# Reading mutations in an antibody against a trigger factor domain

The target is a trigger factor C-terminal domain-containing protein from the Terrabacteria group, possibly just one domain of it. The site is mostly helical and mixes hydrophobic, polar and charged side chains. The binder is an antibody Fv with two chains, VH and VL.

Target sequence: MSAKEDAFRKYVEAYDIPVPEERVQNELALIIQQENHRMQYDTLTTGRLHLNRGKELAERMNEMKQAAYDEVKSELVMKKILTQMNFSVSPKELEAKAAAIAESQDSSLEMVKRFFGEDLSGLERAVKEEKAIDWVYEQTGNS

Starting design: VH: QVQLVQSGAEVKKPGSSVKVSCKASGYFSTDDAIHWVRQAPGQGLEWMGWIIPYFDWKQYNEKFKGRVTITADKSTSTAYMELSSLRSEDTAVYYCARQVKKYGYWGQGTTVTVSS VL: DIQMTQSPSSLSASVGDRVTITCKASQNSSKRFAWYQQKPGKAPKSLISSGTILNSGVPSRFSGSGSGTDFTLTISSLQPEDFATYFCQQLKNGLLTFGQGTKVEIK

Folding the sequences together gives this model.
Amino acid sequence: MSAKEDAFRKYVEAYDIPVPEERVQNELALIIQQENHRMQYDTLTTGRLHLNRGKELAERMNEMKQAAYDEVKSELVMKKILTQMNFSVSPKELEAKAAAIAESQDSSLEMVKRFFGEDLSGLERAVKEEKAIDWVYEQTGNS
Amino acid sequence: QVQLVQSGAEVKKPGSSVKVSCKASGYFSTDDAIHWVRQAPGQGLEWMGWIIPYFDWKQYNEKFKGRVTITADKSTSTAYMELSSLRSEDTAVYYCARQVKKYGYWGQGTTVTVSS
Amino acid sequence: DIQMTQSPSSLSASVGDRVTITCKASQNSSKRFAWYQQKPGKAPKSLISSGTILNSGVPSRFSGSGSGTDFTLTISSLQPEDFATYFCQQLKNGLLTFGQGTKVEIK
């Protein structure tokens, strides 16, 4: 876990915000589905039998509920940061992000623009989210 | 310690399709790519394509374009490769792979056997 | 479009030998070159990425070098655990290509 990821996780944990139960239940349903799939995979690859899959899920229910809660809270906190900070994104910043994505696959800026738009508007949210994570990291280091 | 966990072995008939899953630990970042690579018995490695799941941005090996579909589900940190119109020469071990800085990760492989 | 020619296809060597494996790419891409090790029945293992960067946990006896279209993996002093098949790989214009492999066997 990078220092920035850890700082963001801790910031979210400490953030005082109501977390709607309905959203947590929706996220929990996705996590349960994923865990059930993983147990099927373990059976096929290890030879370990998961005959009581429902019982194994129940034993892990508190962990899955916490994970669902943390995911929903993280989304809400990010939305709050983006709304409160109103980060601006310059064309130069979009170009820098596009160049980084292109470099990751040895692709060209032209190919990146075909996917994200000629003005690179498809990257705007990603740059804002990075700015939010950076802002949180700076607050952790400055407190 | 396992960073990429793939779905189990499959036996398929010619003309059918197979969909292999690759579960990653952690979230996909904006420059995380998952590559799909296959290896026929006694043969070398053959690249099939990649996806950056955060953006659903993908590229295919032209050899497989039209038969391969690579997708991802960010909420489950899972990538998928589906190969259609299977032939006997598609019998291979299928791998997913991810490079994060100087840490290279490979799934354990998924054996797909195409026979009548 | 990019083709990778790896040589030799196989070699026999003794523990302690210096082993050199070469790859020739049809197009220049010195920055995006990688090397992999694979043992029978196992998934490949990443050794060298981005041309010369030794991956985490890979012994320092492994090194990658080269420029233009010619690239080399060197094992300075072969160890018993190094008997495996080695693959080069190039990433160019969003396309990834592997060499055919070099099998390193004990003499």
């Amino acid at each position: 876990m990078s220092a920035k990821e850890d700082a963001f996780r801790k910031y979210v944990e400490a953030y005082d915000i109501p977390v709607p139960e309905e959203r947590v239940q929706n996220e929990l349903a996705l996590i349960i589905q994923q865990e059930n799939h993983r147990m099927q995979y373990d059976t096929l690859t290890t030879g370990r039998l998961h005959l009581n899959r429902g019982k194994e899920l129940a034993e892990r229910m508190n962990e899955m509920k916490q994970a669902a809660y943390d995911e929903v809270k993280s989304e809400l906190v990010m939305k709050k940061i983006l709304t409160q900070m109103n980060f601006s994104v310059s064309p130069k910043e979009l170009e820098a992000k596009a160049a980084a994505i292109a470099e990751s696959q040895d692709s060209s800026l032209e190919m990146v623009k075909r996917f994200f738009g000629e003005d690179l508007s498809g990257l705007e949210r990603a740059v804002k989210e990075e700015k939010a994570i950076d802002w949180v990291y700076e607050q952790t280091g400055n407190s | 310690q396992v960073q990429l966990v793939q779905s189990g072995a499959e036996v398929k008939k010619p003309g059918s399709s197979v969909k292999v899953s690759c579960k990653a630990s952690g979230y996909f970042s904006t420059d995380d790519a998952i590559h799909w690579v296959r290896q026929a018995p006694g043969q070398g490695l053959e690249w099939m394509g990649w996806i950056i799941p955060y953006f659903d941005w993908k590229q295919y090996n032209e050899k497989f374009k039209g038969r391969v579909t690579i997708t991802a589900d960010k909420s489950t940190s899972t990538a998928y490769m589906e190969l259609s119109s299977l032939r006997s020469e598609d019998t291979a071990v299928y791998y997913c792979a991810r490079q994060v800085k100087k840490y290279g990760y490979w799934g354990q492989g998924t054996t797909v056997t195409v026979s009548s | 479009d990019i083709q990778m020619t790896q040589s030799p296809s196989s070699l026999s060597a003794s523990v302690g030998d210096r082993v050199t494996i070469t790859c020739k790419a049809s197009q220049n891409s010195s920055k995006r070159f990688a090397w992999y090790q694979q043992k029978p029945g196992k998934a490949p293992k990443s050794l060298i990425s981005s041309g010369t960067i030794l991956n985490s946990g890979v012994p320092s006896r492994f090194s990658g070098s080269g420029s233009g279209t010619d690239f080399t993996l060197t094992i300075s002093s072969l160890q018993p655990e190094d008997f495996a098949t080695y693959f080069c790989q190039q990433l160019k214009n969003g396309l990834l290509t592997f060499g055919q492999g070099t099998k390193v066997e004990i003499k």

Numbering is sequential along each chain, rather than following an antibody scheme. All structures and binding effects here are a model's predictions, not measurements. Each variant is made from the current lead, initially the starting design, and compared with it.

## 1. VH T30D

Q: Is the predicted effect of VH T30D on affinity positive, negative, or null?

A: Strongly negative, so the lead stands. VH T30, in CDR-H1, hydrogen-bonds to and rests against target K97. Aspartate could in principle pair with that lysine, yet the model finds no reliable binding mode. The contacts leave this unexplained.

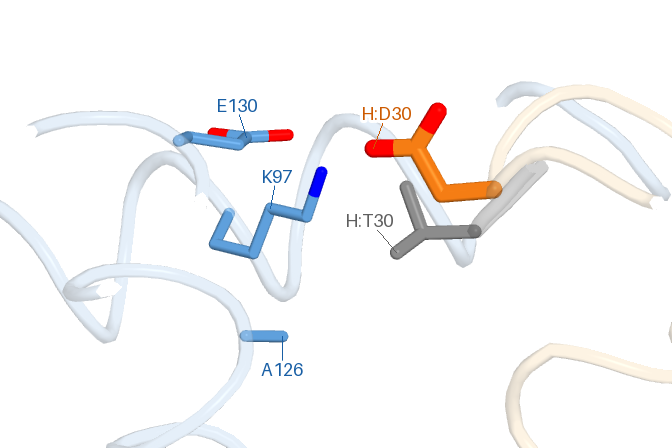
VH T30D overlaid on the earlier pose, with the old side chain gray, the new one orange, and target K97, A126 and E130 blue. Only one of the repeated predictions is pictured each time, with dashes for its possible hydrogen bonds; some don't hold up in repeat predictions, and the text doesn't count them.

## 2. VH Y27E and W57Q

Q: In brief, what is the expected effect of VH Y27E with W57Q on binding?

A: It is expected to diminish binding greatly, and both are dropped. VH Y27, in CDR-H1, only grazes target E71, while VH W57, in CDR-H2, covers target I101, V112 and F115. The variant cannot be placed with confidence. Glutamine may suit that hydrophobic patch poorly, and the new glutamate may repel target E71.

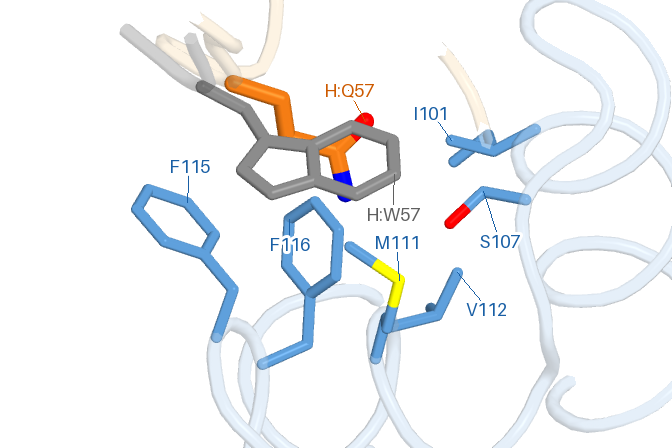
VH W57Q overlaid on the earlier pose, near target I101, V112, F115 and F116.

## 3. VH Y54R and VL R32F

Q: How would you describe the impact of VH Y54R with VL R32F on binding?

A: Positive, the model predicts, and this variant becomes the current lead. In CDR-H2, VH Y54 lies against target A126 and hydrogen-bonds to E129; arginine only brushes target A126, E130 and I133. In CDR-L1, VL R32 forms a salt bridge and a backbone hydrogen bond with target E103; phenylalanine gives these up, keeps contact with target D106 and adds S104.

The pose shifts. VH I52, F55 and W57 gain contact with target Q105, K97 and A102, respectively, while VH T30 leaves target K97 and VL L91 leaves target D106. The new packing may outweigh the lost polar bonds, but neither mutation can be credited alone.

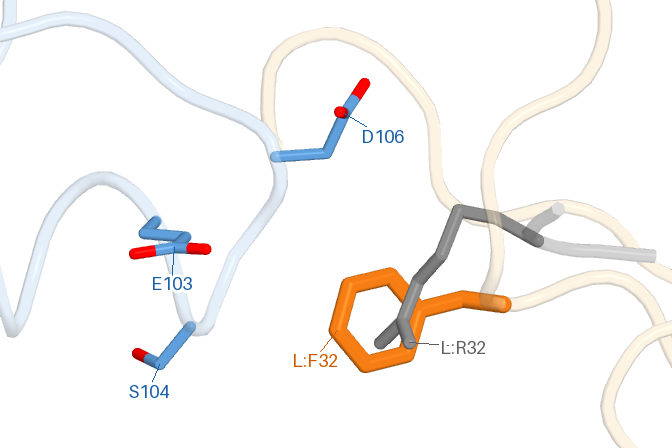
VL R32F beside target E103, S104 and D106, with the old binder overlaid on the new pose.

## 4. VH Q99K and VL L91Y

Q: Might the variant with VH Q99K and VL L91Y be expected to bind more poorly?

A: Yes, poorer binding is expected, and the lead is unchanged. VH Q99, in CDR-H3, hydrogen-bonds to target Q105 and the S104 backbone; lysine makes no lasting contact. In CDR-L3, VL L91Y trades contact with target Q105 for D106.

The binder moves, bringing VH R54 into a salt bridge with target E130 but also near the positive K97. VH F55 loses target K97, and VH W57 loses target A102 and Q105. Reduced contact around that glutamine is a plausible cause.

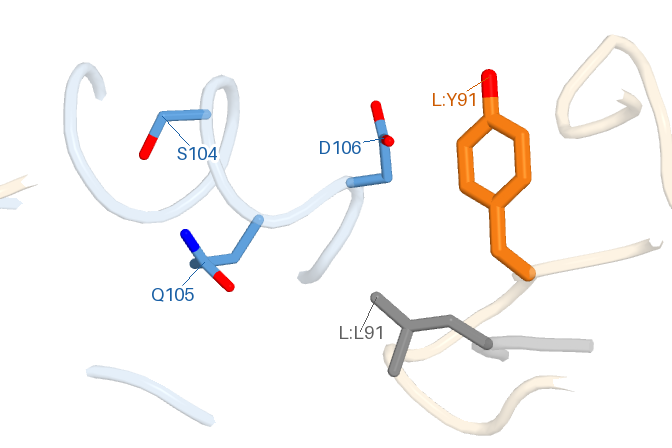
VL L91Y beside target S104, Q105 and D106.

## 5. VH W57F and VL F32R

Q: Could VH W57F with VL F32R weaken the interaction?

A: Yes, it is predicted to, so neither is kept. Phenylalanine at VH 57 retains target I101, V112, F115 and F116 but misses A102, Q105 and S107, which the larger tryptophan reaches. VL R32 regains its bonds to target E103 but lacks the S104 contact, and VH Q99 loses its hydrogen bond to target Q105. The restored salt bridge apparently cannot cover these losses.

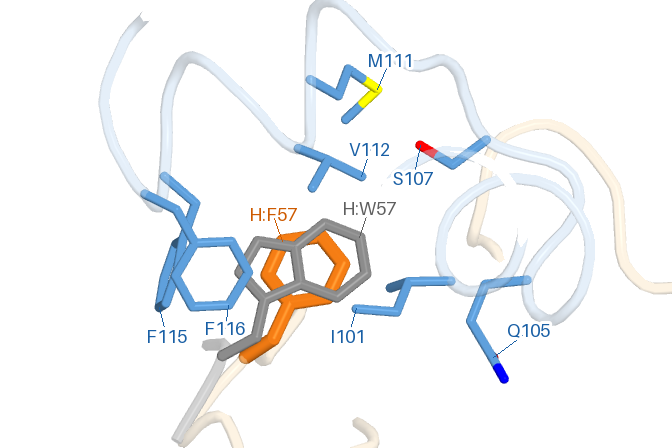
VH W57F among target I101, Q105, S107, V112, F115 and F116.

## 6. VL S30G and L91I

Q: Is the modelled effect of VL S30G with L91I positive, negative, or null?

A: Strongly negative, and both are discarded. VL S30, in CDR-L1, has no consistent target contact, while VL L91 rests on target Q105. No dependable pose emerges. Glycine may loosen its loop, or isoleucine's branching near the backbone may spoil the fit.

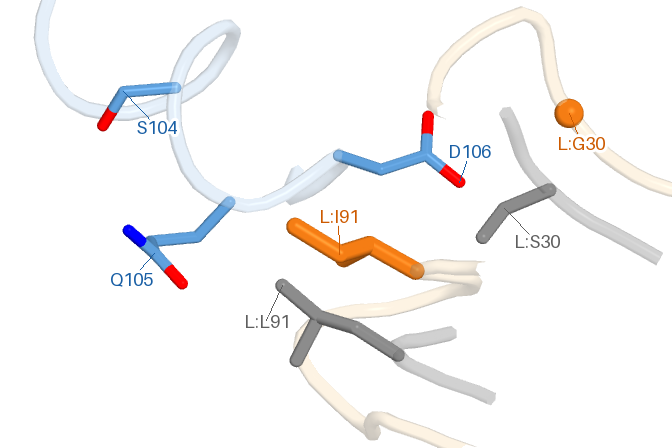
VL L91I and S30G, shown with target S104, Q105 and D106.

## 7. VH F55R and K58L

Q: What is the expected effect of VH F55R with K58L on binding?

A: It is expected to diminish binding sharply, so the lead stays. Both sit in CDR-H2: VH F55 nestles against target K97, I101, L123 and A126, and VH K58 lies along target F115. The variant's placement is uncertain. Arginine seems ill suited to a largely nonpolar patch flanked by lysine, though the leucine may also contribute.

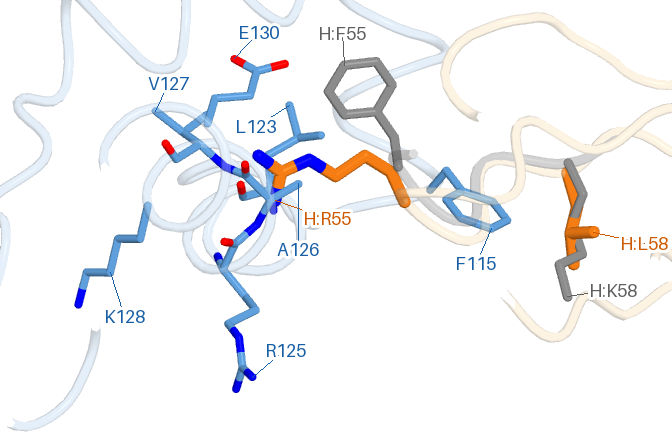
VH F55R and K58L overlaid on the earlier pose, near target F115, L123, R125 and A126.

## 8. VH F28S and R54Y

Q: How would you describe the impact of VH F28S with R54Y?

A: Very negative, by prediction, and neither is retained. VH F28, in CDR-H1, skims target E5, and VH R54 lightly touches target A126, E130 and I133. The model cannot settle on a pose. Such light contacts explain little, although the pair removes a large ring and a positive charge near acidic target residues.

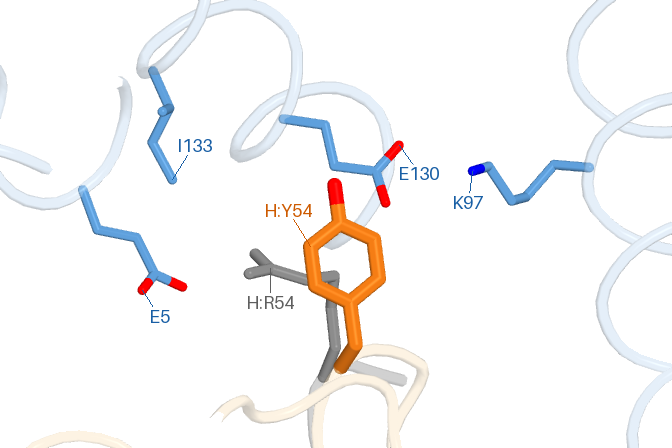
VH R54Y overlaid on the earlier pose, near target E5, K97, E130 and I133.

## 9. VH D31R

Q: Might the VH D31R variant be expected to bind more poorly?

A: No; it is predicted to bind far better and becomes the current lead. VH D31, in CDR-H1, sits close to the like-charged target E130. Arginine merely grazes target I133, so the gain probably reflects relieved repulsion and a better charge match rather than a new bond.

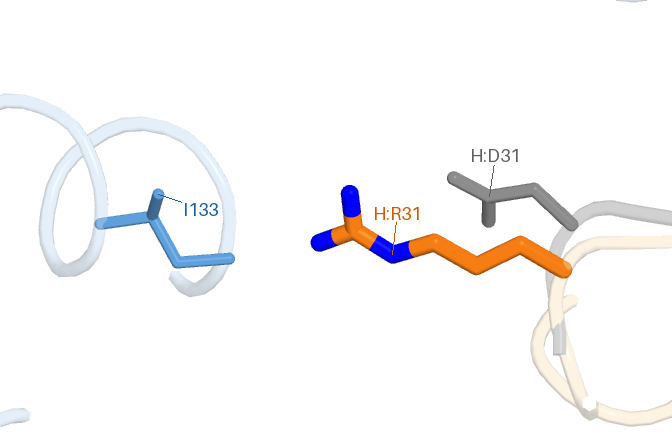
VH D31R beside target I133, with the old binder overlaid on the new pose.

## 10. VH D56G and VL G94P

Q: Could VH D56G with VL G94P weaken the interaction?

A: Yes, a severe weakening is predicted, and the lead holds. VH D56, in CDR-H2, hardly meets target F115. VL G94, in CDR-L3, makes backbone-to-backbone hydrogen bonds with target Q105 and D106. The variant yields no trustworthy pose. Proline lacks a backbone NH and restricts loop shape, which could disrupt this pairing, though the new VH glycine may matter too.

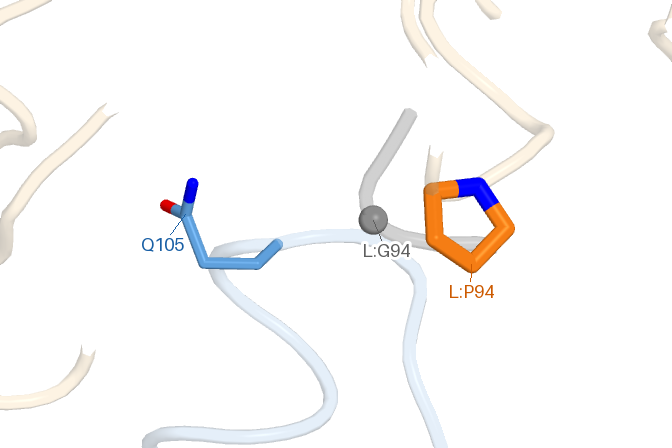
VL G94P overlaid on the earlier pose, beside target Q105.

## 11. VH R31Y and W57T

Q: Is the computed effect of VH R31Y with W57T positive, negative, or null?

A: Strongly negative, so both are set aside. Tyrosine at VH 31 lies against target E130, replacing arginine's faint contact with I133 and removing its charge. Threonine at VH 57 keeps target F115 and F116 but loses I101, A102, Q105, S107 and V112. VH I52 also parts from target Q105. The shrunken packing surface probably matters, and the lost charge may add to it.

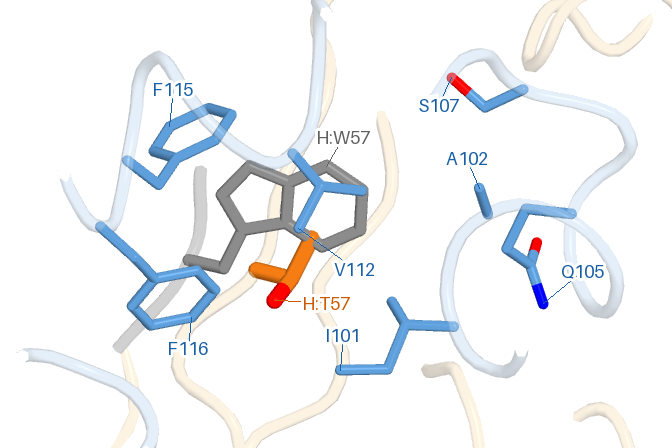
VH W57T among target I101, A102, Q105, S107, V112, F115 and F116.

## 12. VH G26S

Q: Briefly, what should VH G26S do to binding?

A: It is expected to diminish binding and is not kept. VH G26, in CDR-H1, just reaches target E71. Serine gains a hydrogen bond to target R9, but neighbouring VH Y27 loses its packing against target E75. The loop may need glycine's small size or backbone freedom.

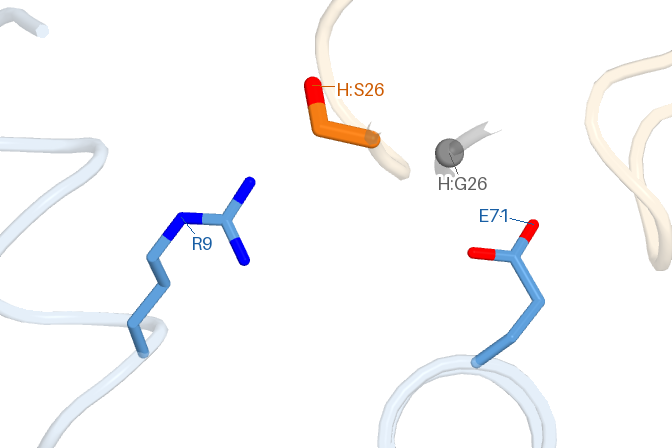
VH G26S beside target R9 and E71.

## 13. VH Q99K

Q: How would you describe the impact of VH Q99K alone?

A: Negative, according to the model, leaving the lead in place. The hydrogen bonds to target Q105 and the S104 backbone vanish, and lysine finds no stable partner. Glutamine's amide can both donate and accept hydrogen bonds, which probably suits this spot. The mutation could therefore account for at least part of variant 4's decline.

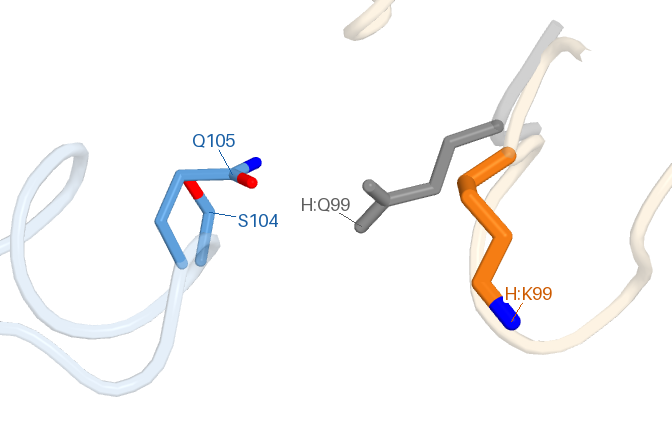
VH Q99K beside target S104 and Q105.

## 14. VH G26I and VL L91H

Q: Might the variant with VH G26I and VL L91H be expected to bind more poorly?

A: Yes, much poorer binding is expected, and both are dropped. Isoleucine adds bulk near target E71, and histidine replaces the leucine resting on target Q105. No convincing complex results. This fits a preference for glycine at VH 26, but VL L91 has only been changed in pairs, so its share is unclear.

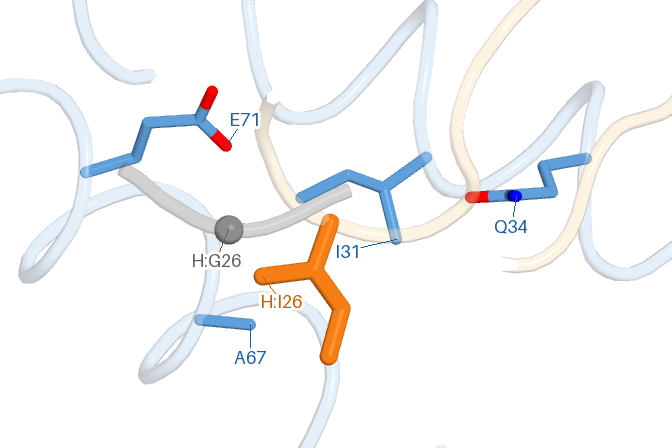
VH G26I overlaid on the earlier pose, near target I31, Q34, A67 and E71.

## 15. VH A33L and VL G94L

Q: Could VH A33L with VL G94L weaken the interaction?

A: Yes, the prediction is a large loss, so the lead remains. VH A33, in CDR-H1, brushes target Q105, while VL G94 pairs with the backbone of target Q105 and D106. The docking becomes unreliable. Either leucine could crowd this region, and VL 94 may need a backbone shape that glycine adopts more easily.

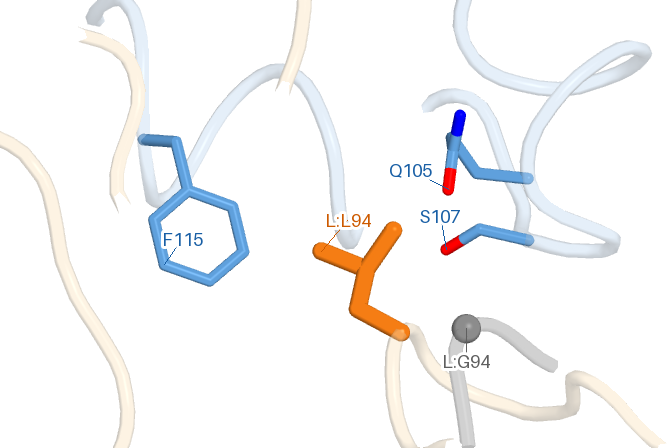
VL G94L near target Q105, S107 and F115.

## What this target wants from a binder

The best design is variant 9, carrying VH D31R, VH Y54R and VL R32F. Its interface is confidently modelled, and it is predicted to bind far better than the start.

Final design: VH: QVQLVQSGAEVKKPGSSVKVSCKASGYFSTRDAIHWVRQAPGQGLEWMGWIIPRFDWKQYNEKFKGRVTITADKSTSTAYMELSSLRSEDTAVYYCARQVKKYGYWGQGTTVTVSS VL: DIQMTQSPSSLSASVGDRVTITCKASQNSSKFFAWYQQKPGKAPKSLISSGTILNSGVPSRFSGSGSGTDFTLTISSLQPEDFATYFCQQLKNGLLTFGQGTKVEIK

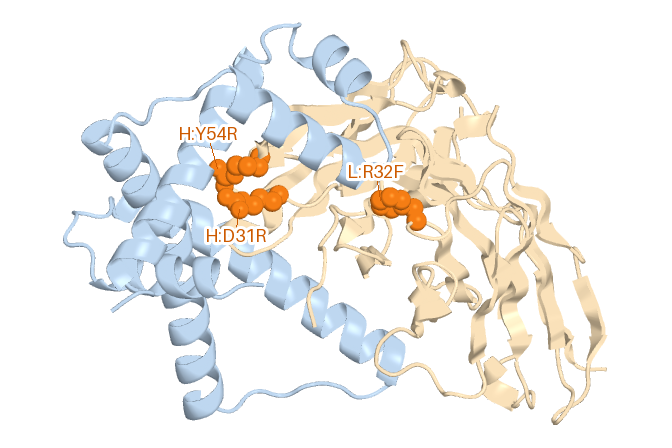
The final complex, with the target pale blue, the binder pale orange and side chains that differ from the start as orange spheres.

The predictions favor large aromatics on the target's hydrophobic surfaces: VH F55 against I101, L123 and A126, and VH W57 across I101, V112, F115 and F116. VH Y27 and F28 add packing around target F8, and VH framework residues meet target E27, L30, Q34, R38 and Y41.

Around target S104, Q105 and D106, they favor a close fit: an amide at VH Q99, backbone pairing through VL N93 and G94, and nonpolar side chains at VL F32 and L91. Near the target's glutamates they favor positive charge, with VH R31 replacing an aspartate close to E130 and VH R54 forming salt bridges with E75 and E129 in the final model.

They argue against aspartate at VH 30 or 31, lysine at VH 99, and a side chain at VH 26. With less certainty, because those mutations come in pairs, they also disfavor shrinking VH W57, charging VH F55, or replacing VL L91 or G94.